Nanobody substitutions against a Pallidibacillus metal-sulfur cluster assembly factor

The target is a metal-sulfur cluster assembly factor from Pallidibacillus: MTIEDKIYEELKFVFDPEFGVSIVDLGYIYQLHVDEQYNVKITMTCISESVQIQDWLKSGVEFAVASVDGIKSVTVELVSEPKWNPSMMKKSIKNELIGIKEK

The starting binder is a nanobody, numbered sequentially along its chain: QVQLQESGGGLVQPGGSLRLSCAASGRISSRNQMSWFRQAPGKEREFVAVADGRTGSTFYADSVQGRFTVSRDDAKNTVYLQMNSLKPEDTAVYYCAISQLDRSGYSSWYWGQGTQVTVSA

Here is the predicted structure of the unmutated complex.
């Protein structure tokens, strides 16, 4: 497994508090970059405009990345562009969320 | 399979307190997130509070911050919601939820049946 693969495995355990779904499955991670000195930059988004939810998710991502052996630093940038949309979710997750909402 | 059972709901006067419990049974990952949601009549289900079993962190919706406390007893796979200074606006069916990864590493989530909380003079 590459270092990037190990980071993504940890990010799966970061759950959006409003949807209860892994942020990886929601498509929140736009970019992951690891430089030669093992500094990590993550560009991500989220659906919520709440500063508290945004801070919760950023901290969760920082914690997840820092738990991977060999990482020197982590920077998480929350962006609004490109704007998140439902097509960014895994198809299986999208179908279940739609089904739950329509109950 | 995971089953969730809420308890502790009831009728209380404004300013009163209630403590909700939710016991999870079945295949429970140690790296899970347990949370509370609520749904008032005619409204969409909304987030209330979350306790992350992986990090120990908690988080609250603005409307309940400072009045509600979420906690976990991981030995019993149980999450609690201590609700203080209750207001009529807190009247809703309260749902427990758990988020975890299945054995294949995909998201899985489960909901309880809900427990009614009514805050009325």
């Amino acid at each position: 497994m590459t270092i990037e693969d190990k980071i993504y495995e940890e990010l799966k355990f970061v759950f959006d508090p409003e949807f209860g779904v892994s942020i990886v499955d929601l498509g929140y991670i736009y970019q992951l970059h690891v430089d030669e000195q093992y500094n990590v930059k993550i560009t991500m988004t989220c659906i919520s405009e709440s500063v508290q939810i945004q801070d919760w998710l950023k901290s969760g991502v920082e914690f997840a990345v820092a738990s991977v052996d060999g990482i020197k630093s982590v920077t998480v940038e929350l962006v609004s562009e490109p704007k998140w949309n439902p097509s960014m979710m895994k198809k299986s997750i999208k179908n279940e969320l739609i089904g739950i909402k329509e109950k | 399979q995971v089953q969730l059972q809420e308890s502790g709901g009831g009728l209380v006067q404004p300013g009163g307190s209630l403590r909700l419990s939710c016991a999870a049974s079945g295949r429970i990952s140690s790296r899970n997130q347990m949370s509370w949601f609520r749904q008032a009549p005619g409204k969409e289900r909304e987030f209330v509070a979350v306790a992350d079993g992986r990090t120990g962190s908690t988080f609250y919706a603005d409307s309940v911050q400072g009045r509600f406390t979420v906690s976990r007893d991981d030995a019993k796979n149980t999450v609690y919601l201590q609700m203080n200074s209750l207001k009529p606006e807190d009247t809703a069916v309260y749902y427990c939820a758990i988020s975890q990864l299945d054995r294949s590493g995909y998201s899985s989530w489960y909901w309880g049946q809900g427990t009614q909380v009514t805050v009325s003079a």

All structures and outcomes described here are computed predictions that no measurement has verified.

The first mutant changes the binder's CDR2: D to P at position 52, T to S at 55 and S to W at 57. D52 and S57 lie against target W56, and T55 against target F63. In the presence of these substitutions, predicted binding appears about the same. P52 has no stable contact, S55 keeps F63 and W57 moves to target S59, so losses and gains may cancel. The starting sequence remains the working design.

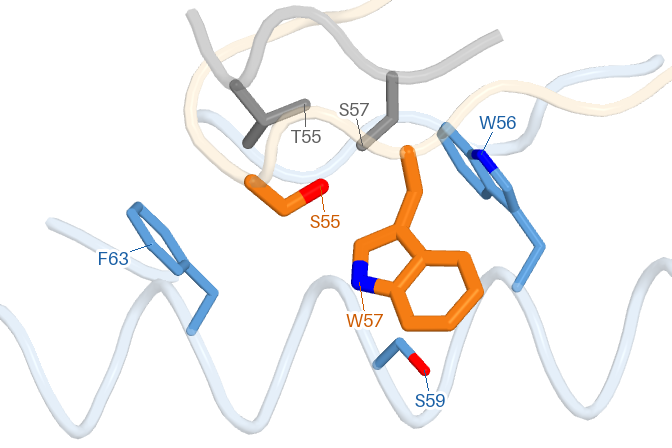
S to W at 57 and T to S at 55, with old side chains gray, new ones orange and target W56, S59 and F63 blue. Here and below, any dashes link polar atoms that lie close in one sampled model; only those that persist from model to model count as bonds in the text.

The next mutant has R to V at position 54, S to L at 57 and S to E at 107. R54 contacts target F13, S57 contacts W56, and S107 in CDR3 touches target V21 while hydrogen bonding to D25 and the S22 backbone. When you put these into the binder, predicted affinity falls sharply. No reliable pose emerges. Glutamate might be repelled by target D25, but its effect is not isolated.

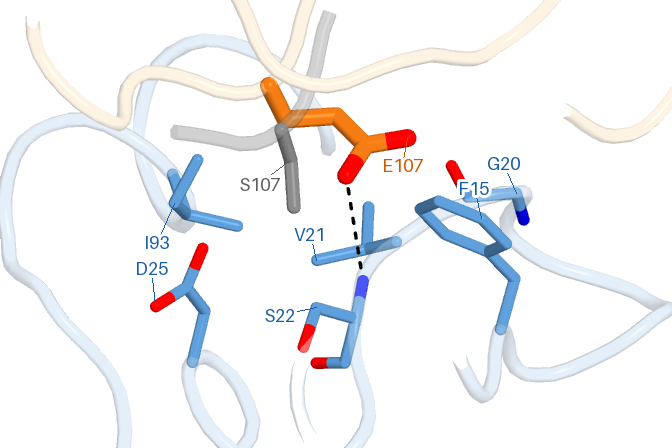
S to E at 107, with target V21, S22 and D25.

Another mutant combines S to N at position 57 with Q to L at 100 and W to R at 109 in CDR3. S57 touches target W56, Q100 grazes F15, and W109 rests on target V21, L97 and I100. Following these substitutions, the binder is predicted to bind more strongly, and this becomes the working design. N57 and L100 contact the same residues as before, while R109 lies against target F19 and hydrogen bonds to the E18 and F19 backbone. Arginine plausibly suits this loop's exposed carbonyls, though binder Q33 and R54 also gain polar contacts.

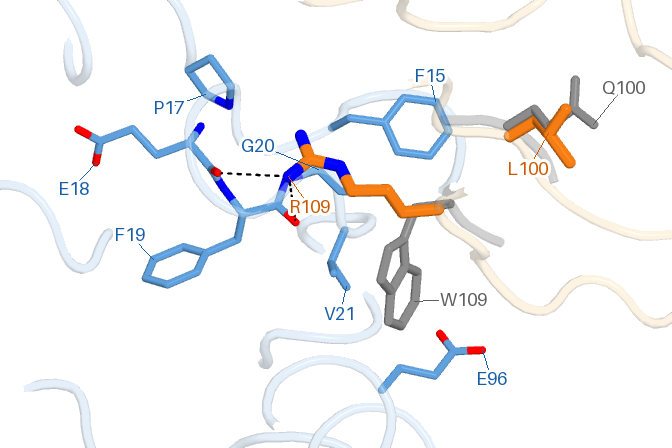
W to R at 109 and Q to L at 100, with target F15, E18, F19 and V21.

Next come T to V at position 55, L to M at 100 and S to Y at 107. T55 touches target F63, L100 brushes F15, and S107 bonds to target S22 and D25. Here the three are examined together, and predicted binding is greatly diminished. The complex cannot be modelled with confidence, but tyrosine may be too large for the serine's site.

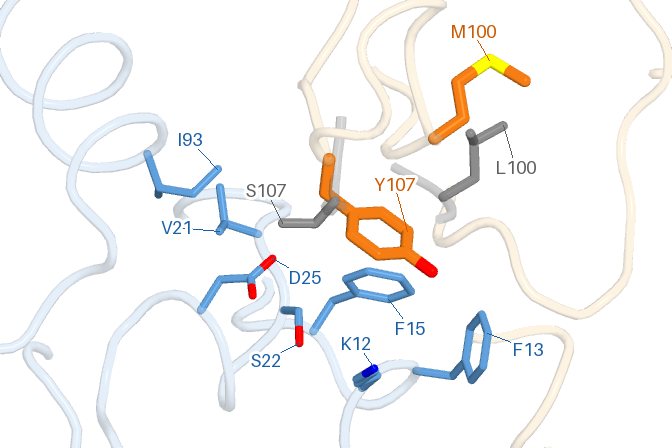
S to Y at 107 and L to M at 100, with target F15, V21, S22 and D25.

A further mutant carries R to Y at position 31 in CDR1, R to I at 54 and L to W at 101 in CDR3. Both arginines form salt bridges with target E10 and touch F13, while L101 sits against target K12, F13 and F15. For this variant, modelled binding deteriorates severely. There is no dependable pose to explain why; losing both salt bridges and crowding at 101 are each possible causes.

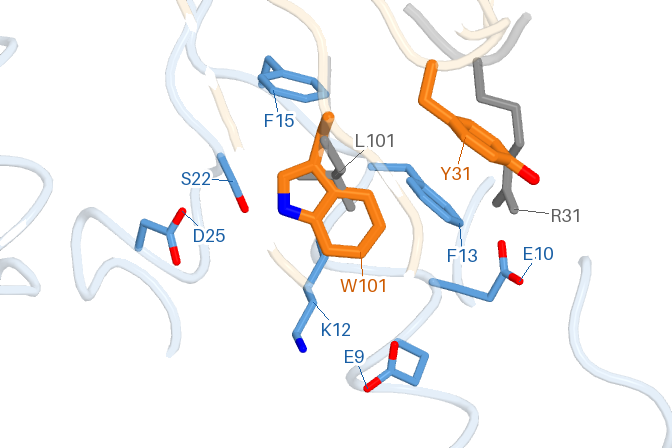
L to W at 101 and R to Y at 31, with target E10, K12, F13 and F15.

The next set is R to W at position 31, D to Q at 52 and F to Y at 59 in CDR2. R31 pairs with target E10, D52 touches W56, and F59 covers target Q52, I53 and W56. In the presence of this set, predicted binding appears diminished. Y59 keeps those contacts and binder Q52 adds a hydrogen bond to the target F13 backbone, but W31 lacks the salt bridge and binder Q33 loses its bond to target F15. The losses may outweigh the gain.

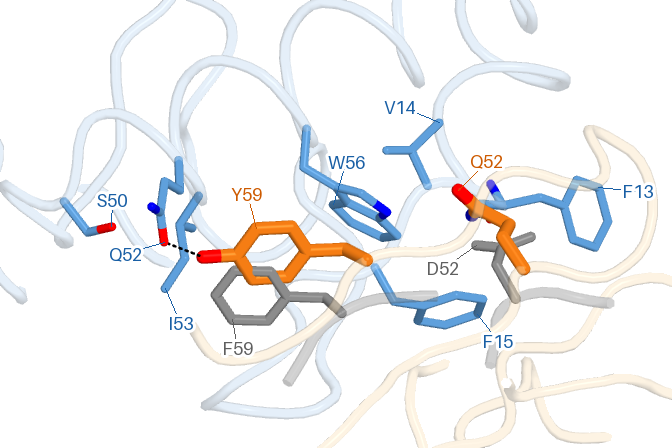
F to Y at 59 and D to Q at 52, with target F13, Q52, I53 and W56.

S to H at position 107 is tried alone, replacing the serine bonded to target S22 and D25. When you put it into the binder, expected affinity falls steeply. H107 touches target F15, V21 and I93 but makes none of the serine's hydrogen bonds. The site seems to need a small hydroxyl side chain, which also fits the mutants containing E107 and Y107.

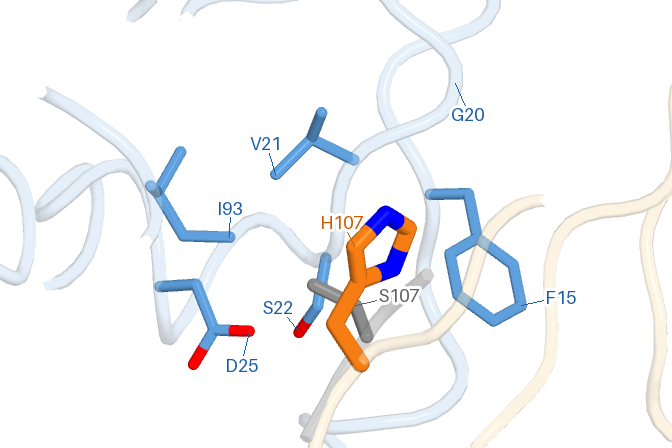
S to H at 107, with target F15, V21, S22, D25 and I93.

G to H at position 56 alters a CDR2 residue with no lasting target contact. Following this substitution, the binder is predicted to bind about as strongly as before, and the working design stays. H56 finds no steady partner either, which probably explains the result.

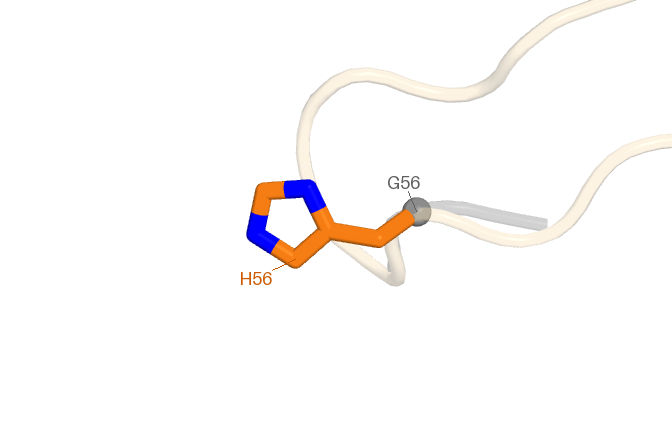
G to H at 56, with no target residue near enough to draw.

The next mutant joins G to A at position 53, R to Y at 54 and G to H at 56. Neither glycine holds a contact, while R54 pairs with target E10, bonds to S67 and touches F13 and F63. Here the combination is examined: predicted binding is enhanced, and it becomes the working design. Y54 hydrogen bonds to target E10 and lies against F13, F63 and A64, H56 now reaches F63, and A53 has no steady partner. Tyrosine plausibly suits this aromatic patch between helices, although its contribution is not isolated.

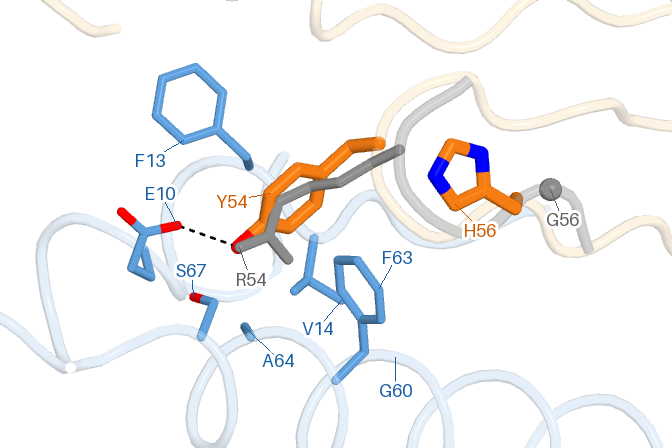
R to Y at 54 and G to H at 56, with target E10, F13, F63, A64 and S67.

R to Y at position 31 replaces the arginine that pairs with target E10 and touches F13. For this variant, predicted binding persists essentially unchanged, and R31 is retained. Y31 keeps F13 without the salt bridge, while binder Y54 gains contacts with the target's E10 backbone and V14. That salt bridge seems dispensable in this background.

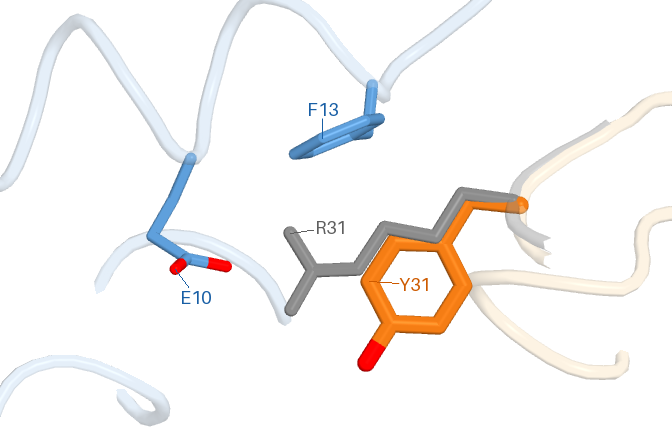
R to Y at 31, with target E10 and F13.

D to F at position 52 changes a residue lying against target W56. In the presence of F52, predicted binding appears greatly diminished. No trustworthy pose is available to show contacts. Since proline is tolerated here in an earlier combination, the ring's bulk is a likelier cause than the lost charge.

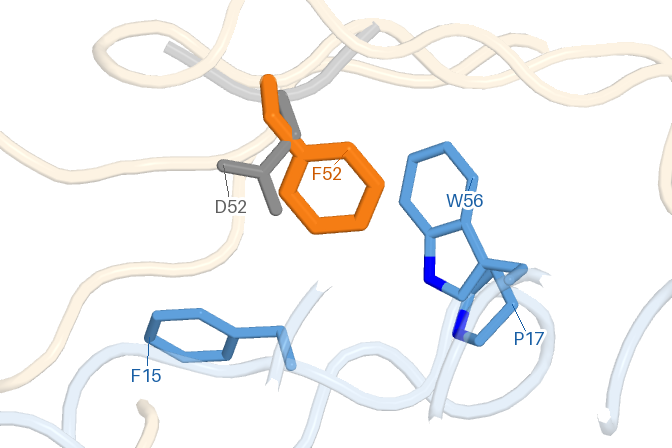
D to F at 52, laid onto the earlier design's pose, with target F15, P17 and W56.

Another mutant has Q to L at position 33 in CDR1, Y to L at 54 and N to Y at 57. The old residues hydrogen bond to the target's F15 backbone, E10 and S59, respectively. When you put these substitutions into the binder, computed affinity falls. L33 touches target F15 and W56, L54 keeps only F63, and Y57 lies on W56 and S59. The hydrogen bonds are gone, and nonpolar contact apparently does not make up for them.

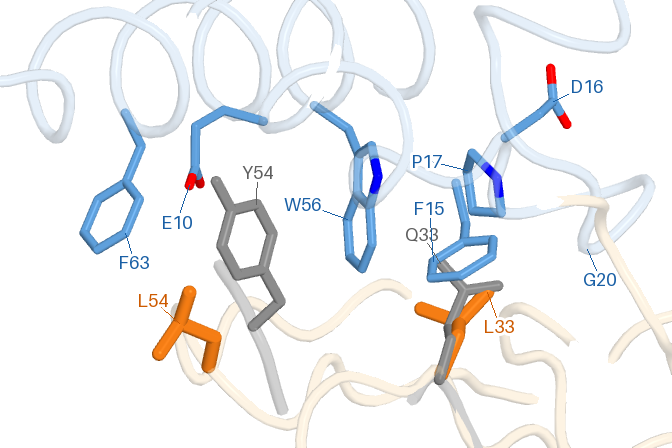
Q to L at 33 and Y to L at 54, with target E10, F15, W56 and F63.

N to W at position 57 replaces the asparagine that touches target W56 and bonds to S59. Following this substitution, the binder is expected to bind more weakly. W57 spreads across target W56, S59, G60 and F63, but the S59 bond disappears. Binder Q33 and Y54 also lose hydrogen bonds, and D52 leaves target W56. The large ring may displace its neighbours in this background, a cost not evident in the first mutant.

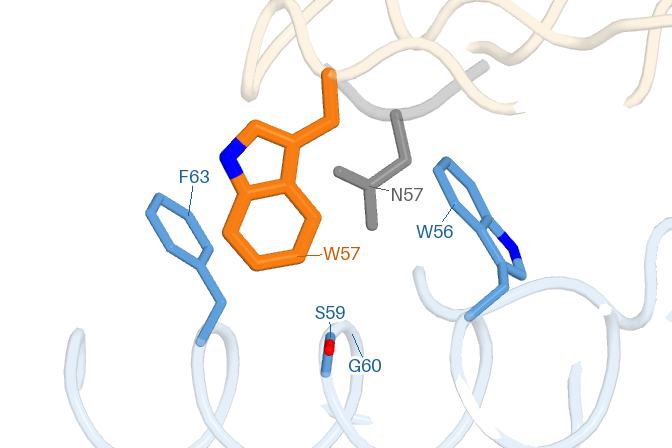
N to W at 57, with target W56, S59, G60 and F63.

A CDR3 mutant carries L to N at position 101, G to P at 105 and Y to F at 106. L101 sits against target K12, F13 and F15, G105 skims K12, and Y106 touches K90 and S92. Here these are examined together, and modelled binding is strongly diminished. N101 bonds to the target K12 backbone and keeps F13 but loses F15, P105 grazes S92, and F106 shifts to I93. Lost hydrophobic contact or a loop distorted by proline could be responsible.

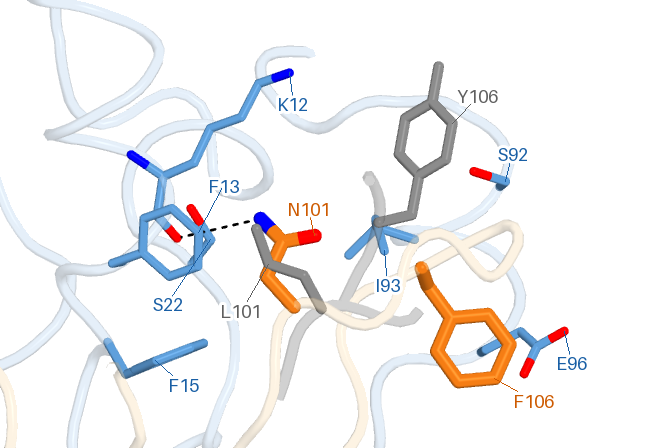
L to N at 101 and Y to F at 106, with target K12, F13, F15, S92 and I93.

R to W at position 109 restores the starting residue in place of an arginine that bonds to the target F19 backbone and touches G20. For this variant, predicted binding deteriorates. W109 rests on target V21, E96 and L97 with no backbone bond, suggesting that the polar contact is worth more than the ring's packing.

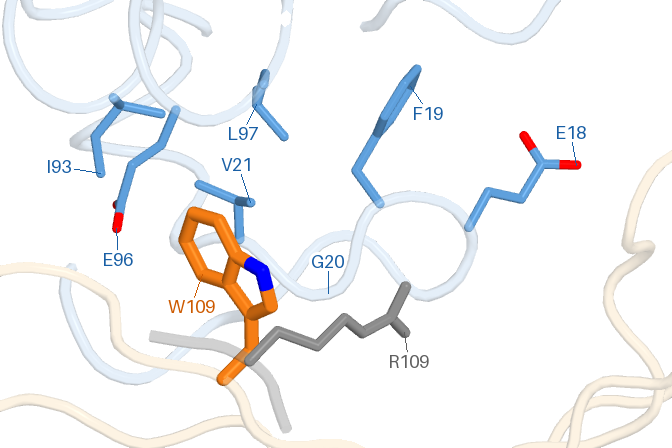
R to W at 109, with target F19, G20, V21, E96 and L97.

R to F at position 109 replaces the same arginine beside target F19 and G20. In the presence of F109, computed binding appears diminished. The ring keeps G20 but cannot donate a hydrogen bond. Both aromatic substitutions point to a preference for arginine's donor groups, and perhaps its charge, near target E18 and F19.

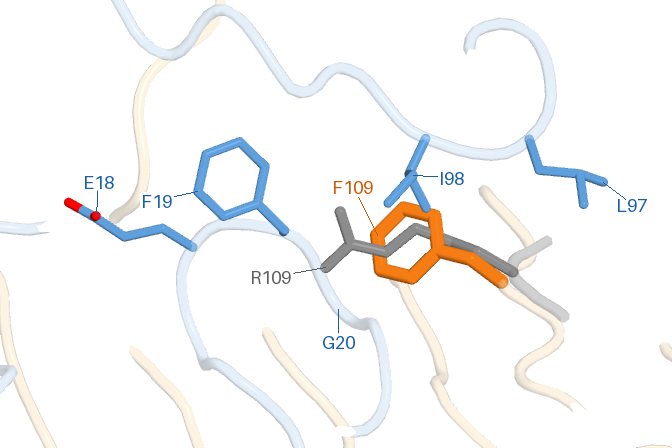
R to F at 109, with target E18, F19 and G20.

Y to S at position 106 replaces a ring lying against target K90 and S92. When you put it into the binder, predicted affinity rises, and this becomes the working design. S106 hydrogen bonds to target K90, and binder Y54 adds a bond to the target E10 backbone. A small polar group probably suits this lysine-bearing loop better than a ring does.

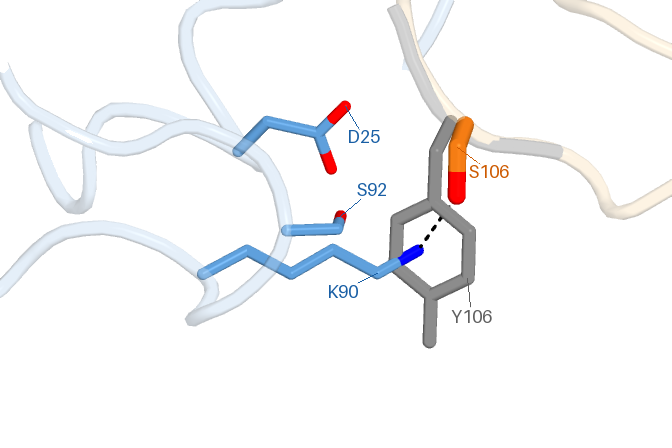
Y to S at 106, with target D25, K90 and S92.

The next mutant has R to N at position 31, Y to L at 54 and L to G at 100. R31 and Y54 both engage target E10 and F13, Y54 also touches F63 and A64, and L100 brushes F15. Following these substitutions, the binder is predicted to bind far more weakly. N31 and L54 keep F13 and G100 still grazes F15, but neither 31 nor 54 holds E10. Losing both partners of that glutamate may matter, as may a more flexible CDR3.

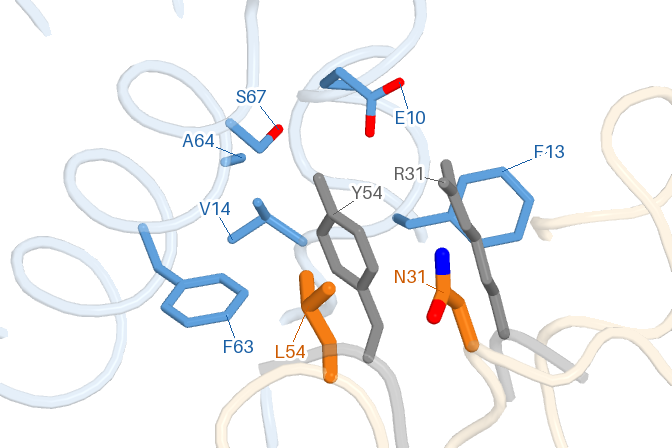
Y to L at 54 and R to N at 31, with target E10, F13, F63 and A64.

The best design overall carries A53, Y54, H56, N57, L100, S106 and R109. It has a confidently modelled interface and is predicted to bind far better than the starting nanobody.

Its sequence is: QVQLQESGGGLVQPGGSLRLSCAASGRISSRNQMSWFRQAPGKEREFVAVADAYTHNTFYADSVQGRFTVSRDDAKNTVYLQMNSLKPEDTAVYYCAISLLDRSGSSSRYWGQGTQVTVSA

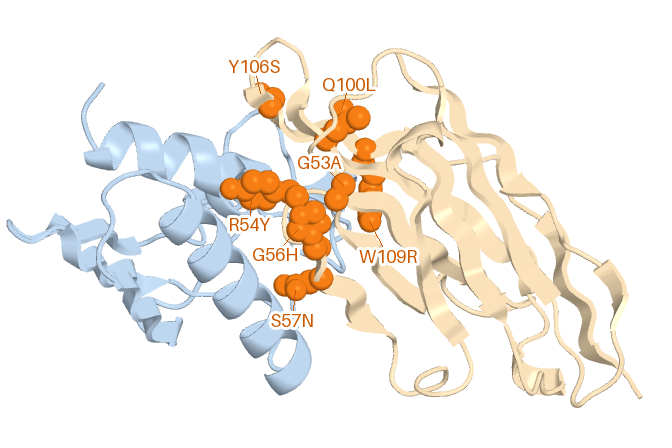
The whole final complex, with the target pale blue, the binder pale orange and side chains that differ from the start as orange spheres.

The predictions favor a binder that covers the target's aromatic residues and hydrogen bonds to the groups around them. The clearest evidence, from single substitutions, is in CDR3. It favors serine at 107 for target S22 and D25, serine at 106 for target K90, and arginine at 109 for the target's E18 and F19 backbone. In CDR2, asparagine at 57 does better than tryptophan against target W56 and S59.

Combined substitutions suggest, less directly, tyrosine at 54 to span target E10, F13, F63 and A64, leucine at 101 against target F13 and F15, and glutamine at 33 for the F15 backbone. Binder T55, H56 and F59 add packing along the target's helical surface, though H56 alone brings no predicted gain. Position 31 accepts either arginine or tyrosine when Y54 is present.

The predictions disfavor larger side chains at 107, phenylalanine at 52, aromatic residues at 109 and combinations that leave target E10 without a polar partner. At this interface, extra bulk that costs a hydrogen bond is usually predicted to be a poor trade.